The target was formamidase, with this sequence: MRSFAWFKPNQIRIPIRPFTGECGVARGLPGSFSTIPPYRTGGNIDTKYLTKGSKLYLPIECEGALFSIGDGHAAQGDGEVCGTAIETPVVVSVRLTVIRGESVSHVTSPCLLTRTEDRSSTRYYSVLGIADDMREATKQAVRQMIAYLVQNKQLTREEAYMLCSVAVDIRATQVVDMPNYTVGAFLPLNIFANVETK

The starting design was a 120-residue nanobody (VHH): QVQLQESGGGLVQAGGSLRLSCAASGSNGRLYEAGWYRQAPGKQRELVAHSPDEDTTDYADSVKGRFTISRDNAKNTVYLQMNSLKPEDTAVYYCNAILRYSPLNYNDYWGQGTQVTVSS

The two are predicted to dock like this:
């Protein structure tokens, strides 16, 4: 399959699934900002799901967007609990596209199209809630998922909320980049079987 | 109603070739990502070949060099060319496709499967 990194030689090996821990666009507010916490425009988001073949959607807050990417990680647990991932140099090819209009008006925080496990048959649409409180970050993620479902899957708010309860996974995707926590809501896309969603 | 229709399966002797097709119908979405999976009796479904976007492909180790995934985005169709077939390739083959409807709106669909049988 893929390479491993030895956590403890000849005893504990960790599957490598490279991703970039940092990916973002500039904030719209004046001044300088710490690079340690993530923001609604991305940055140090440290989500292990931003892997090859993923799409990342970031709200643009200033002219020219000013995209940045880096901080290659070979492996990481959800949460990154001691602040440590296995670091690796990476070469990253990205395609940048600007999307305008009402179809993306609900995007106020980073969103992803990705897989939660390598070679999984299921794709997920994910939204990241980012706040200085885990409960608030979770609320943000759920509210944004509801907005997505209402807009794109023709559900009422009540139906979308119920769907979140039965089908959307909530994951702490990083809990160490103070002052902000990141909670991802993950919607499996294979639950919309055999129906046109438009 | 969206439907993925596989075709091209059947019985073939070892060393032979087959070409599977999978066409999406009943949909205004466009093919974004596609894959072929297979399931032999008593085994779990496994990935065979994967086209995550227009520029990349990925294959299970057991089929590298023998199988080729390709696609025709204009027809919302994905193909699997299977060469040098072995009895171990005997399985039901399933098409998986993700269709894109708008910048953030995707759905993931599965076909019903087509039987491939490779006789020794």
């Amino acid at each position: 399959m893929r390479s491993f990194a030895w956590f403890k030689p000849n005893q504990i090996r960790i599957p490598i699934r490279p991703f970039t821990g940092e990916c973002g666009v500039a904030r719209g507010l004046p001044g300088s900002f710490s690079t340690i916490p993530p923001y609604r425009t991305g940055g140090n988001i440290d989500t292990k799901y931003l892997t090859k073949g993923s799409k990342l959607y970031l709200p643009i807050e200033c002219e020219g967007a000013l995209f940045s990417i880096g901080d290659g990680h070979a492996a990481q647990g959800d949460g990154e609990v001691c602040g440590t991932a296995i670091e690796t140099p990476v070469v990253v090819s990205v395609r940048l596209t600007v999307i305008r209009g009402e179809s993306v008006s609900h995007v106020t925080s980073p969103c992803l199209l990705t897989r939660t496990e390598d070679r999984s048959s299921t794709r997920y649409y994910s939204v990241l809630g980012i706040a200085d409180d885990m409960r608030e970050a979770t609320k943000q993620a759920v509210r944004q998922m509801i907005a997505y479902l209402v807009q794109n899957k023709q559900l009422t708010r009540e139906e979308a909320y119920m769907l979140c309860s039965v089908a959307v996974d909530i994951r702490a995707t990083q809990v160490v980049d103070m002052p902000n926590y990141t909670v991802g809501a993950f919607l499996p896309l294979n639950i919309f079987a055999n129906v046109e969603t438009k | 109603q969206v439907q993925l229709q596989e075709s091209g399966g059947g019985l073939v002797q070892a060393g032979g070739s087959l070409r599977l097709s999978c066409a999406a119908s009943g949909s205004n979405g466009r093919l974004y990502e596609a894959g072929w999976y297979r399931q032999a009796p008593g085994k779990q479904r496994e990935l065979v070949a994967h086209s995550p976007d227009e520029d990349t492909t990925d294959y299970a180790d057991s089929v590298k060099g023998r199988f080729t995934i390709s696609r025709d985005n204009a027809k919302n169709t994905v193909y699997l060319q299977m060469n040098s077939l072995k009895p171990e390739d005997t399985a039901v083959y399933y098409c998986n496709a993700i269709l894109r409807y708008s910048p953030l709106n995707y759905n993931d669909y599965w076909g019903q499967g087509t039987q491939v049988t490779v006789s020794s």

Residues are numbered sequentially along each chain, not by an antibody scheme. All structures and outcomes here were computed, and none was checked by experiment.

The nanobody sat with its CDR3 loop spread across the target. Binder L104 nestled among target Y57, V104 and Y125, binder N105, Y106 and N107 hydrogen-bonded to target K153, and binder D108 paired backbone to backbone with target L189. Elsewhere, binder E33 formed salt bridges with target R115 and R123, binder D58 formed one with target R119, and binder Y32 rested against target K55 and L113. This design was the first lead.

## Design 1: E33Q, L104I, N107Y

With E33Q, L104I and N107Y, predicted binding was far weaker than for the starting design. No reliable pose emerged, so only the old contacts offer clues. Glutamine removed the charge that had paired with target R115 and R123, while isoleucine and tyrosine reshaped side chains beside target Y57 and K153. Any of these could have contributed.

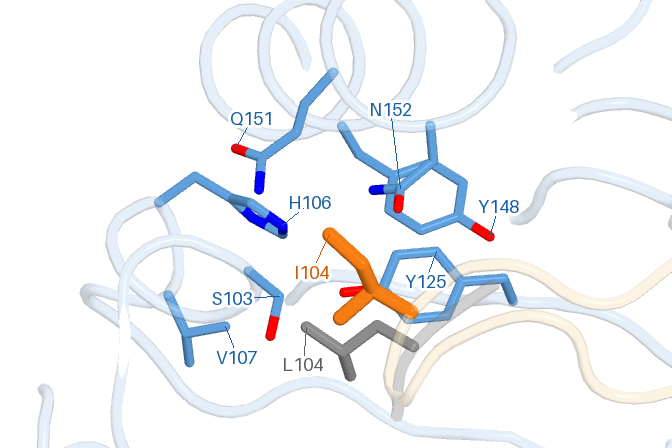
L104I is laid onto the earlier pose near target Y125 and Y148, with the old side chain gray, the new one orange and target residues blue. Throughout, dashed lines are the polar contacts of just the one model drawn; the text counts only contacts that most of the models share.

## Design 2: E33Y, Y101Q, N105Q

The combination of E33Y, Y101Q and N105Q came out far behind in the prediction and could not be placed with confidence. Binder Y101 had only grazed target T197, which makes the other mutations likelier causes. Tyrosine could not replace the salt bridges of binder E33, and glutamine may have been too long to reproduce the hydrogen bonds from binder N105 to target N152 and K153.

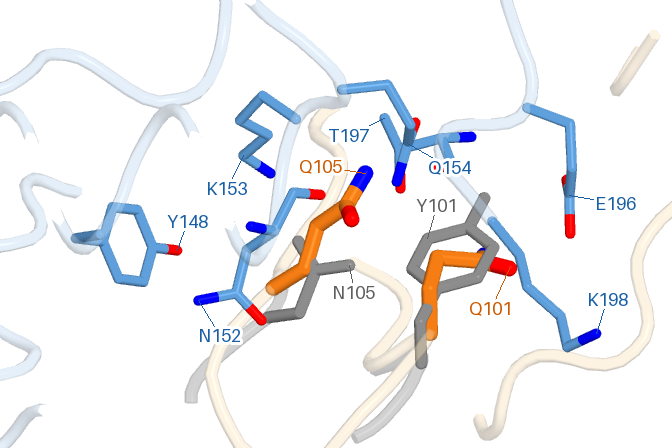
N105Q and Y101Q are overlaid on the earlier pose beside target N152, K153 and T197.

## Design 3: P103L, N105T

P103L with N105T was predicted to impair binding severely, leaving the pose uncertain. Binder P103 had touched target I99 and hydrogen-bonded through its backbone to target Y57. Losing proline may have loosened the loop, and threonine may have lacked the reach of asparagine toward target N152 and K153.

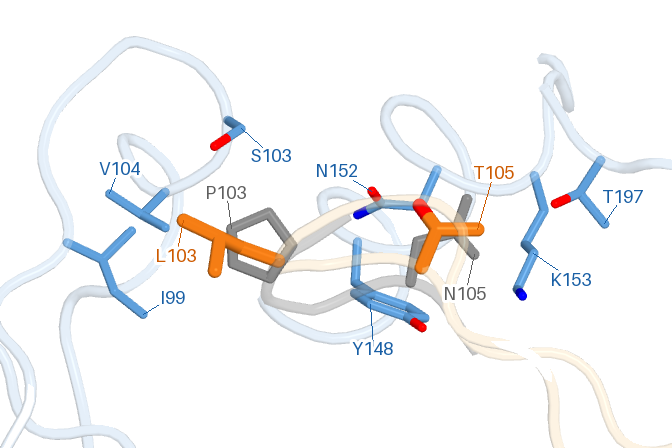
N105T and P103L are overlaid on the earlier pose near target I99, N152 and K153.

## Design 4: Y32D, E33D, D55R

Predicted binding was stronger with Y32D, E33D and D55R, and this design became the current lead. Binder D32 traded the tyrosine's packing for a salt bridge with target K55. The shorter D33 kept its bridge to target R123 but not to R115. Binder D55 had made no steady contact, whereas R55 lay against target R95 despite their like charges.

Elsewhere, binder D53 gained a salt bridge with target R95, and binder Y37 replaced H50 as a hydrogen-bond partner of target R115. Better charge pairing with this basic surface plausibly helped, although no mutation was tested alone.

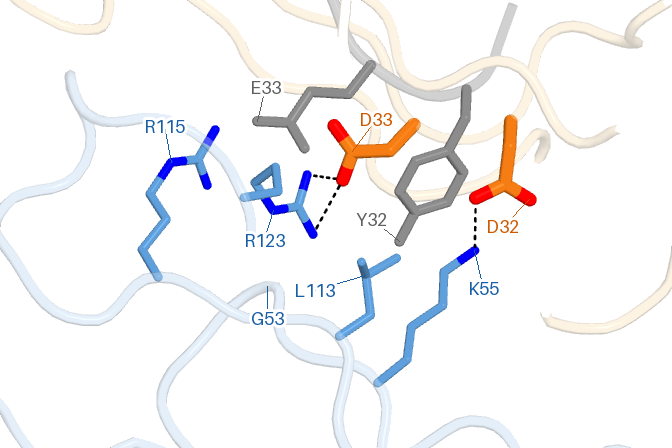
E33D and Y32D are shown with target K55, R115 and R123.

## Design 5: D33Y, N105P

D33Y and N105P put the design far behind the current lead in the prediction, with no dependable pose. Tyrosine removed the acid facing target R123. Proline removed the amide that had bonded to target N152 and K153, and it may also have distorted the loop.

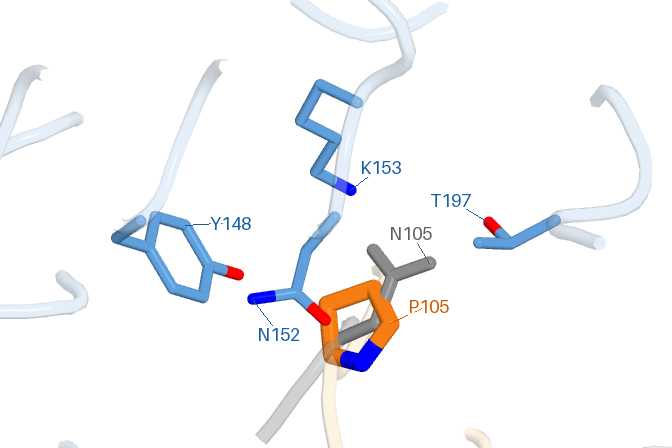
N105P is shown beside target Y148, N152 and K153.

## Design 6: P52T, N96H, N107K

Together, P52T, N96H and N107K made predicted binding much weaker, and the complex could not be modelled reliably. Binder P52 and N96 had been marginal contacts, but N107 had bonded to target K153 and leaned on target F192. A lysine there could have repelled K153, though the other mutations might have altered the nanobody's own shape.

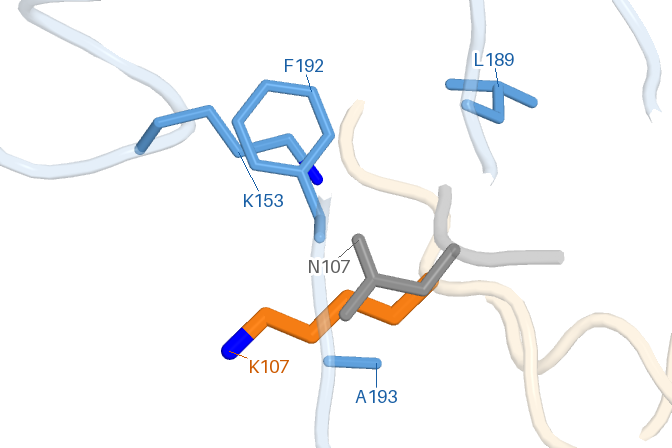
N107K is shown near target K153, L189 and F192.

## Design 7: L104Y, D108V, Y109F

L104Y, D108V and Y109F were predicted to impair binding. Binder Y104 reached further than leucine, adding contact with target S103, H106 and V107. However, binder V108 lost the aspartate's hydrogen bonds to target T122, R123 and L189, and F109 lost an already faint contact. The bridge from binder D53 to target R95 also disappeared. These polar losses probably outweighed any benefit from the larger side chain at 104.

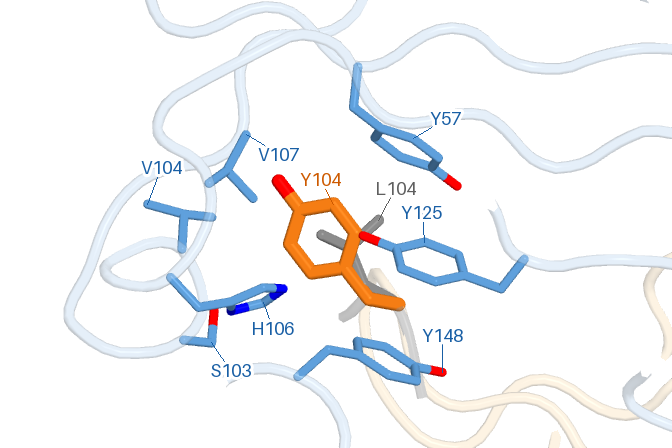
L104Y is shown among target Y57, H106, Y125 and Y148.

## Design 8: R55Y, Y109F

R55Y and Y109F left predicted binding essentially unchanged, and neither was kept. Binder Y55 lay against target R95 as arginine had, without the like charge, while F109 only brushed the target around F192, much as tyrosine had. Both positions appeared to tolerate these swaps, unless opposing effects cancelled.

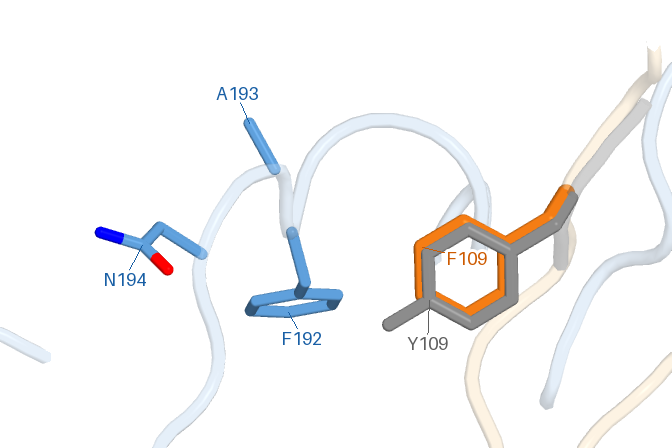
Y109F is shown beside target F192, A193 and N194.

## Design 9: L104F, Y106N

The design carrying L104F and Y106N came out ahead in the prediction and became the current lead. Binder F104 kept the leucine's contacts and added target I99, S103, H106 and V107. Binder N106 gave up the tyrosine's contacts with target Y57 and L113 but retained the backbone hydrogen bond to target K153.

Fuller occupation of a largely hydrophobic pocket is a reasonable explanation. The smaller residue at 106 may also have made room near target Y57, so the credit belongs to the pair.

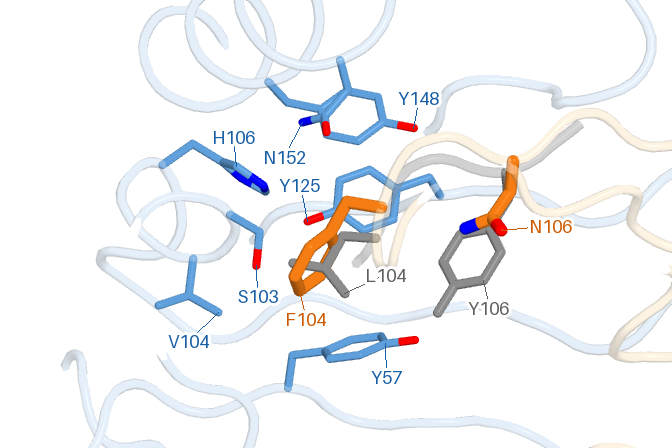
L104F and Y106N are shown with target Y57, V104, H106 and Y125.

## Design 10: D53E, F104Y, N105S

Predicted binding fell far below that of the current lead with D53E, F104Y and N105S. Binder E53 preserved the salt bridge with target R95. Binder Y104 gained a hydrogen bond to target Y125 but lost target I99, S103 and the backbone bond to Y148. Binder S105 lost the hydrogen bonds to target N152 and K153, and the pose shifted, suggesting that CDR3 was less well anchored.

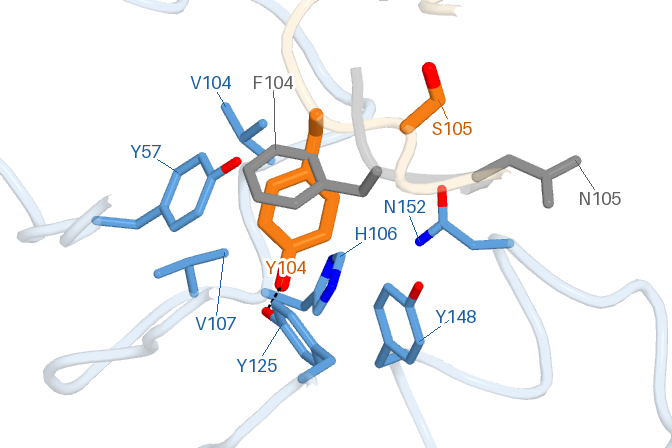
F104Y and N105S are shown near target Y125, Y148 and N152.

## Design 11: R55K, N96R, D108T

R55K, N96R and D108T were predicted to weaken binding greatly, and no trustworthy pose was found. In the current lead, binder N96 had hydrogen-bonded to target T116 and R123, and binder D108 had formed a salt bridge with that same arginine. Adding a positive charge there while removing a negative one was probably costly. R55K, beside target R95, conserved its charge.

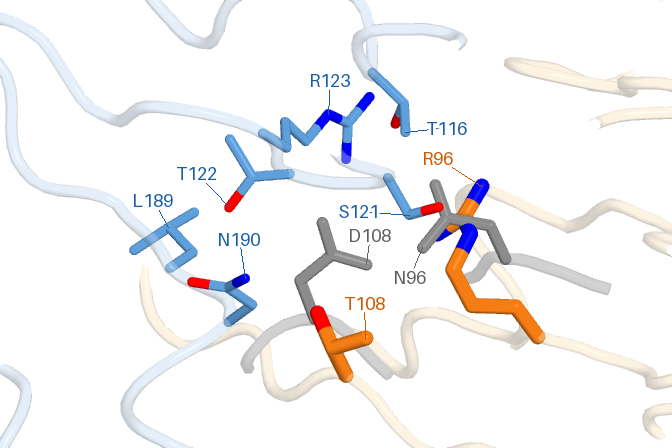
D108T and N96R are shown with target T116, T122 and R123.

## Design 12: S102L, D108Q

With S102L and D108Q, the design trailed by a wide margin in the prediction. Binder S102 had scarcely reached target N152, and leucine found no steady partner. Binder Q108 still bonded to the target backbone at R123, but lost the salt bridge and the hydrogen bonds to target T122 and L189. A neutral amide seemed a poor substitute for aspartate, though L102 may have contributed.

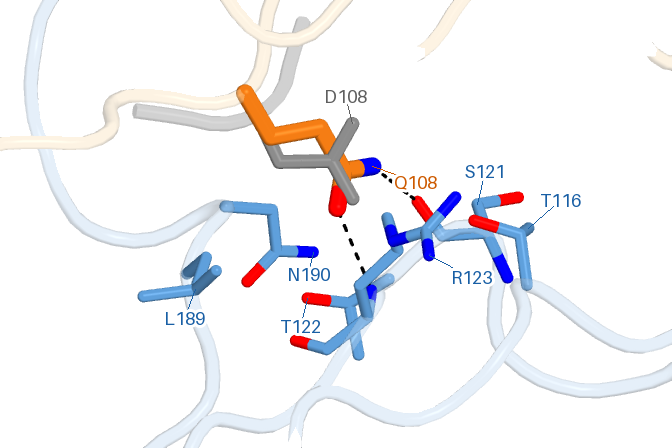
D108Q is shown beside target T122, R123 and L189.

## Design 13: D33E, R55S, D58M

D33E, R55S and D58M gave much weaker predicted binding. Binder E33 bridged target K55 and R123 but lost its packing and backbone bond with the latter. Binder S55 hardly reached target R95, and binder M58 stayed against target K52 without the aspartate's salt bridges to K52 and R115. A looser hold by CDR2 may explain much of the drop.

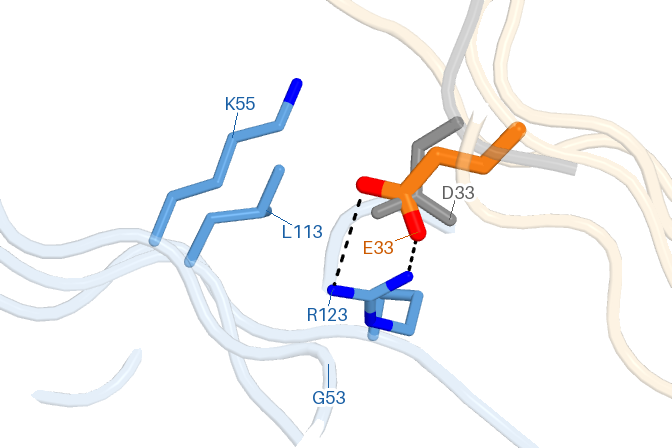
D33E is shown with target K55, L113 and R123.

## Design 14: I98T, F104Y

Pairing I98T with F104Y was predicted to impair binding sharply. Binder T98 still rested on target R123. Binder Y104 hydrogen-bonded to the backbone of target S103 but lost contact with target I99 and H106. Added polarity at either position may have been unfavorable, but these modest contact changes do not fully explain so large a loss.

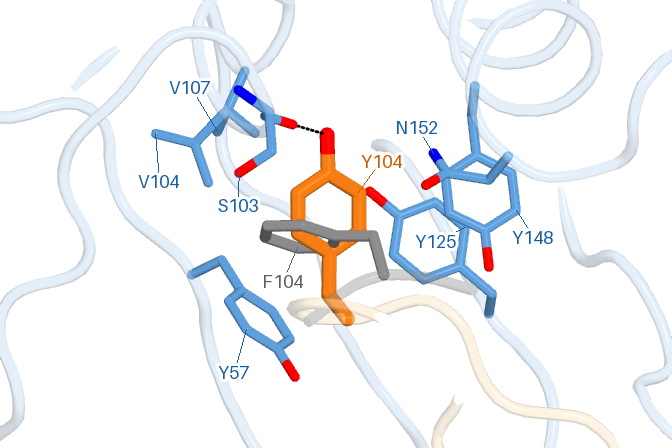
F104Y is shown among target Y57, S103, Y125 and Y148.

## Design 15: D32M, D53S, Y109W

The prediction placed D32M, D53S and Y109W far behind the current lead, without a credible pose. The first two mutations removed the acids paired with target K55 and R95. Tryptophan added bulk where binder Y109 had hydrogen-bonded to the backbone of target F192. Lost charge pairing is a likely cause, though it was not isolated.

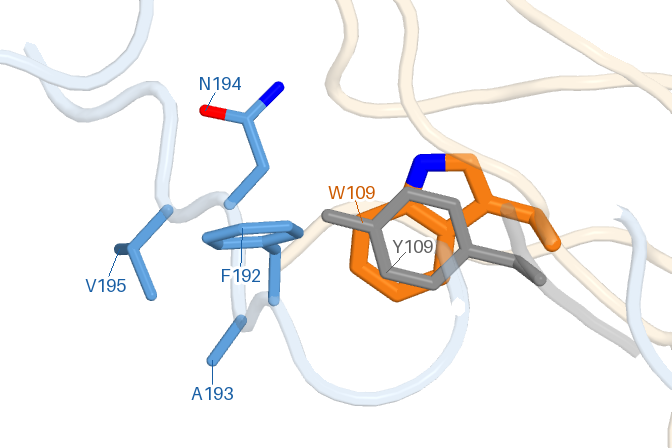
Y109W is shown near target F192, A193, N194 and V195.

## The final design and what the target wants

Design 9 was the best overall, carrying Y32D, E33D, D55R, L104F and Y106N. Its predicted binding was stronger than that of the starting design, and its interface was modelled with moderate confidence.

Its sequence was: QVQLQESGGGLVQAGGSLRLSCAASGSNGRLDDAGWYRQAPGKQRELVAHSPDERTTDYADSVKGRFTISRDNAKNTVYLQMNSLKPEDTAVYYCNAILRYSPFNNNDYWGQGTQVTVSS

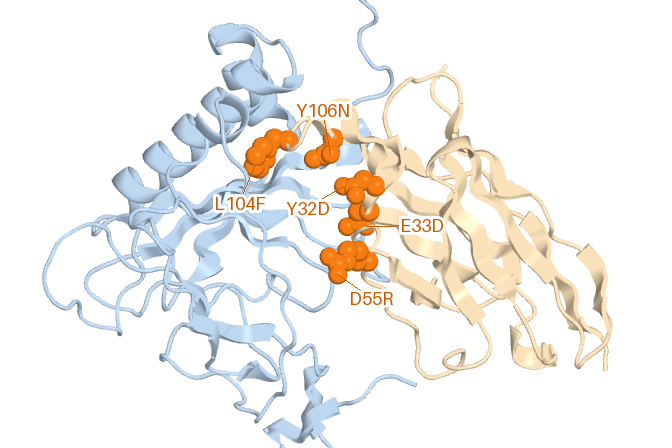
The final complex is shown with the target pale blue, the binder pale orange and the side chains that differ from the start as orange spheres.

The predictions favored acidic binder residues facing the target's basic surface: D32 against K55, D33 and D108 against R123, D53 against R95, and D58 against K52 and R115. In CDR3 they favored phenylalanine at 104, together with N106, with the ring filling the pocket around target Y57, I99 and Y125. They also favored keeping asparagine at binder 105 and 107 for hydrogen bonds around target K153, and at 96 for target T116 and R123. Binder positions 55 and 109 offered some latitude, accepting tyrosine and phenylalanine respectively.

Changes to avoid include neutralizing those acids, replacing binder N105, putting tyrosine at 104, and adding positive charge at 96 or 107. Every design with such a change came out behind in the prediction, although the mutations always came in groups, so their individual effects remain inferences.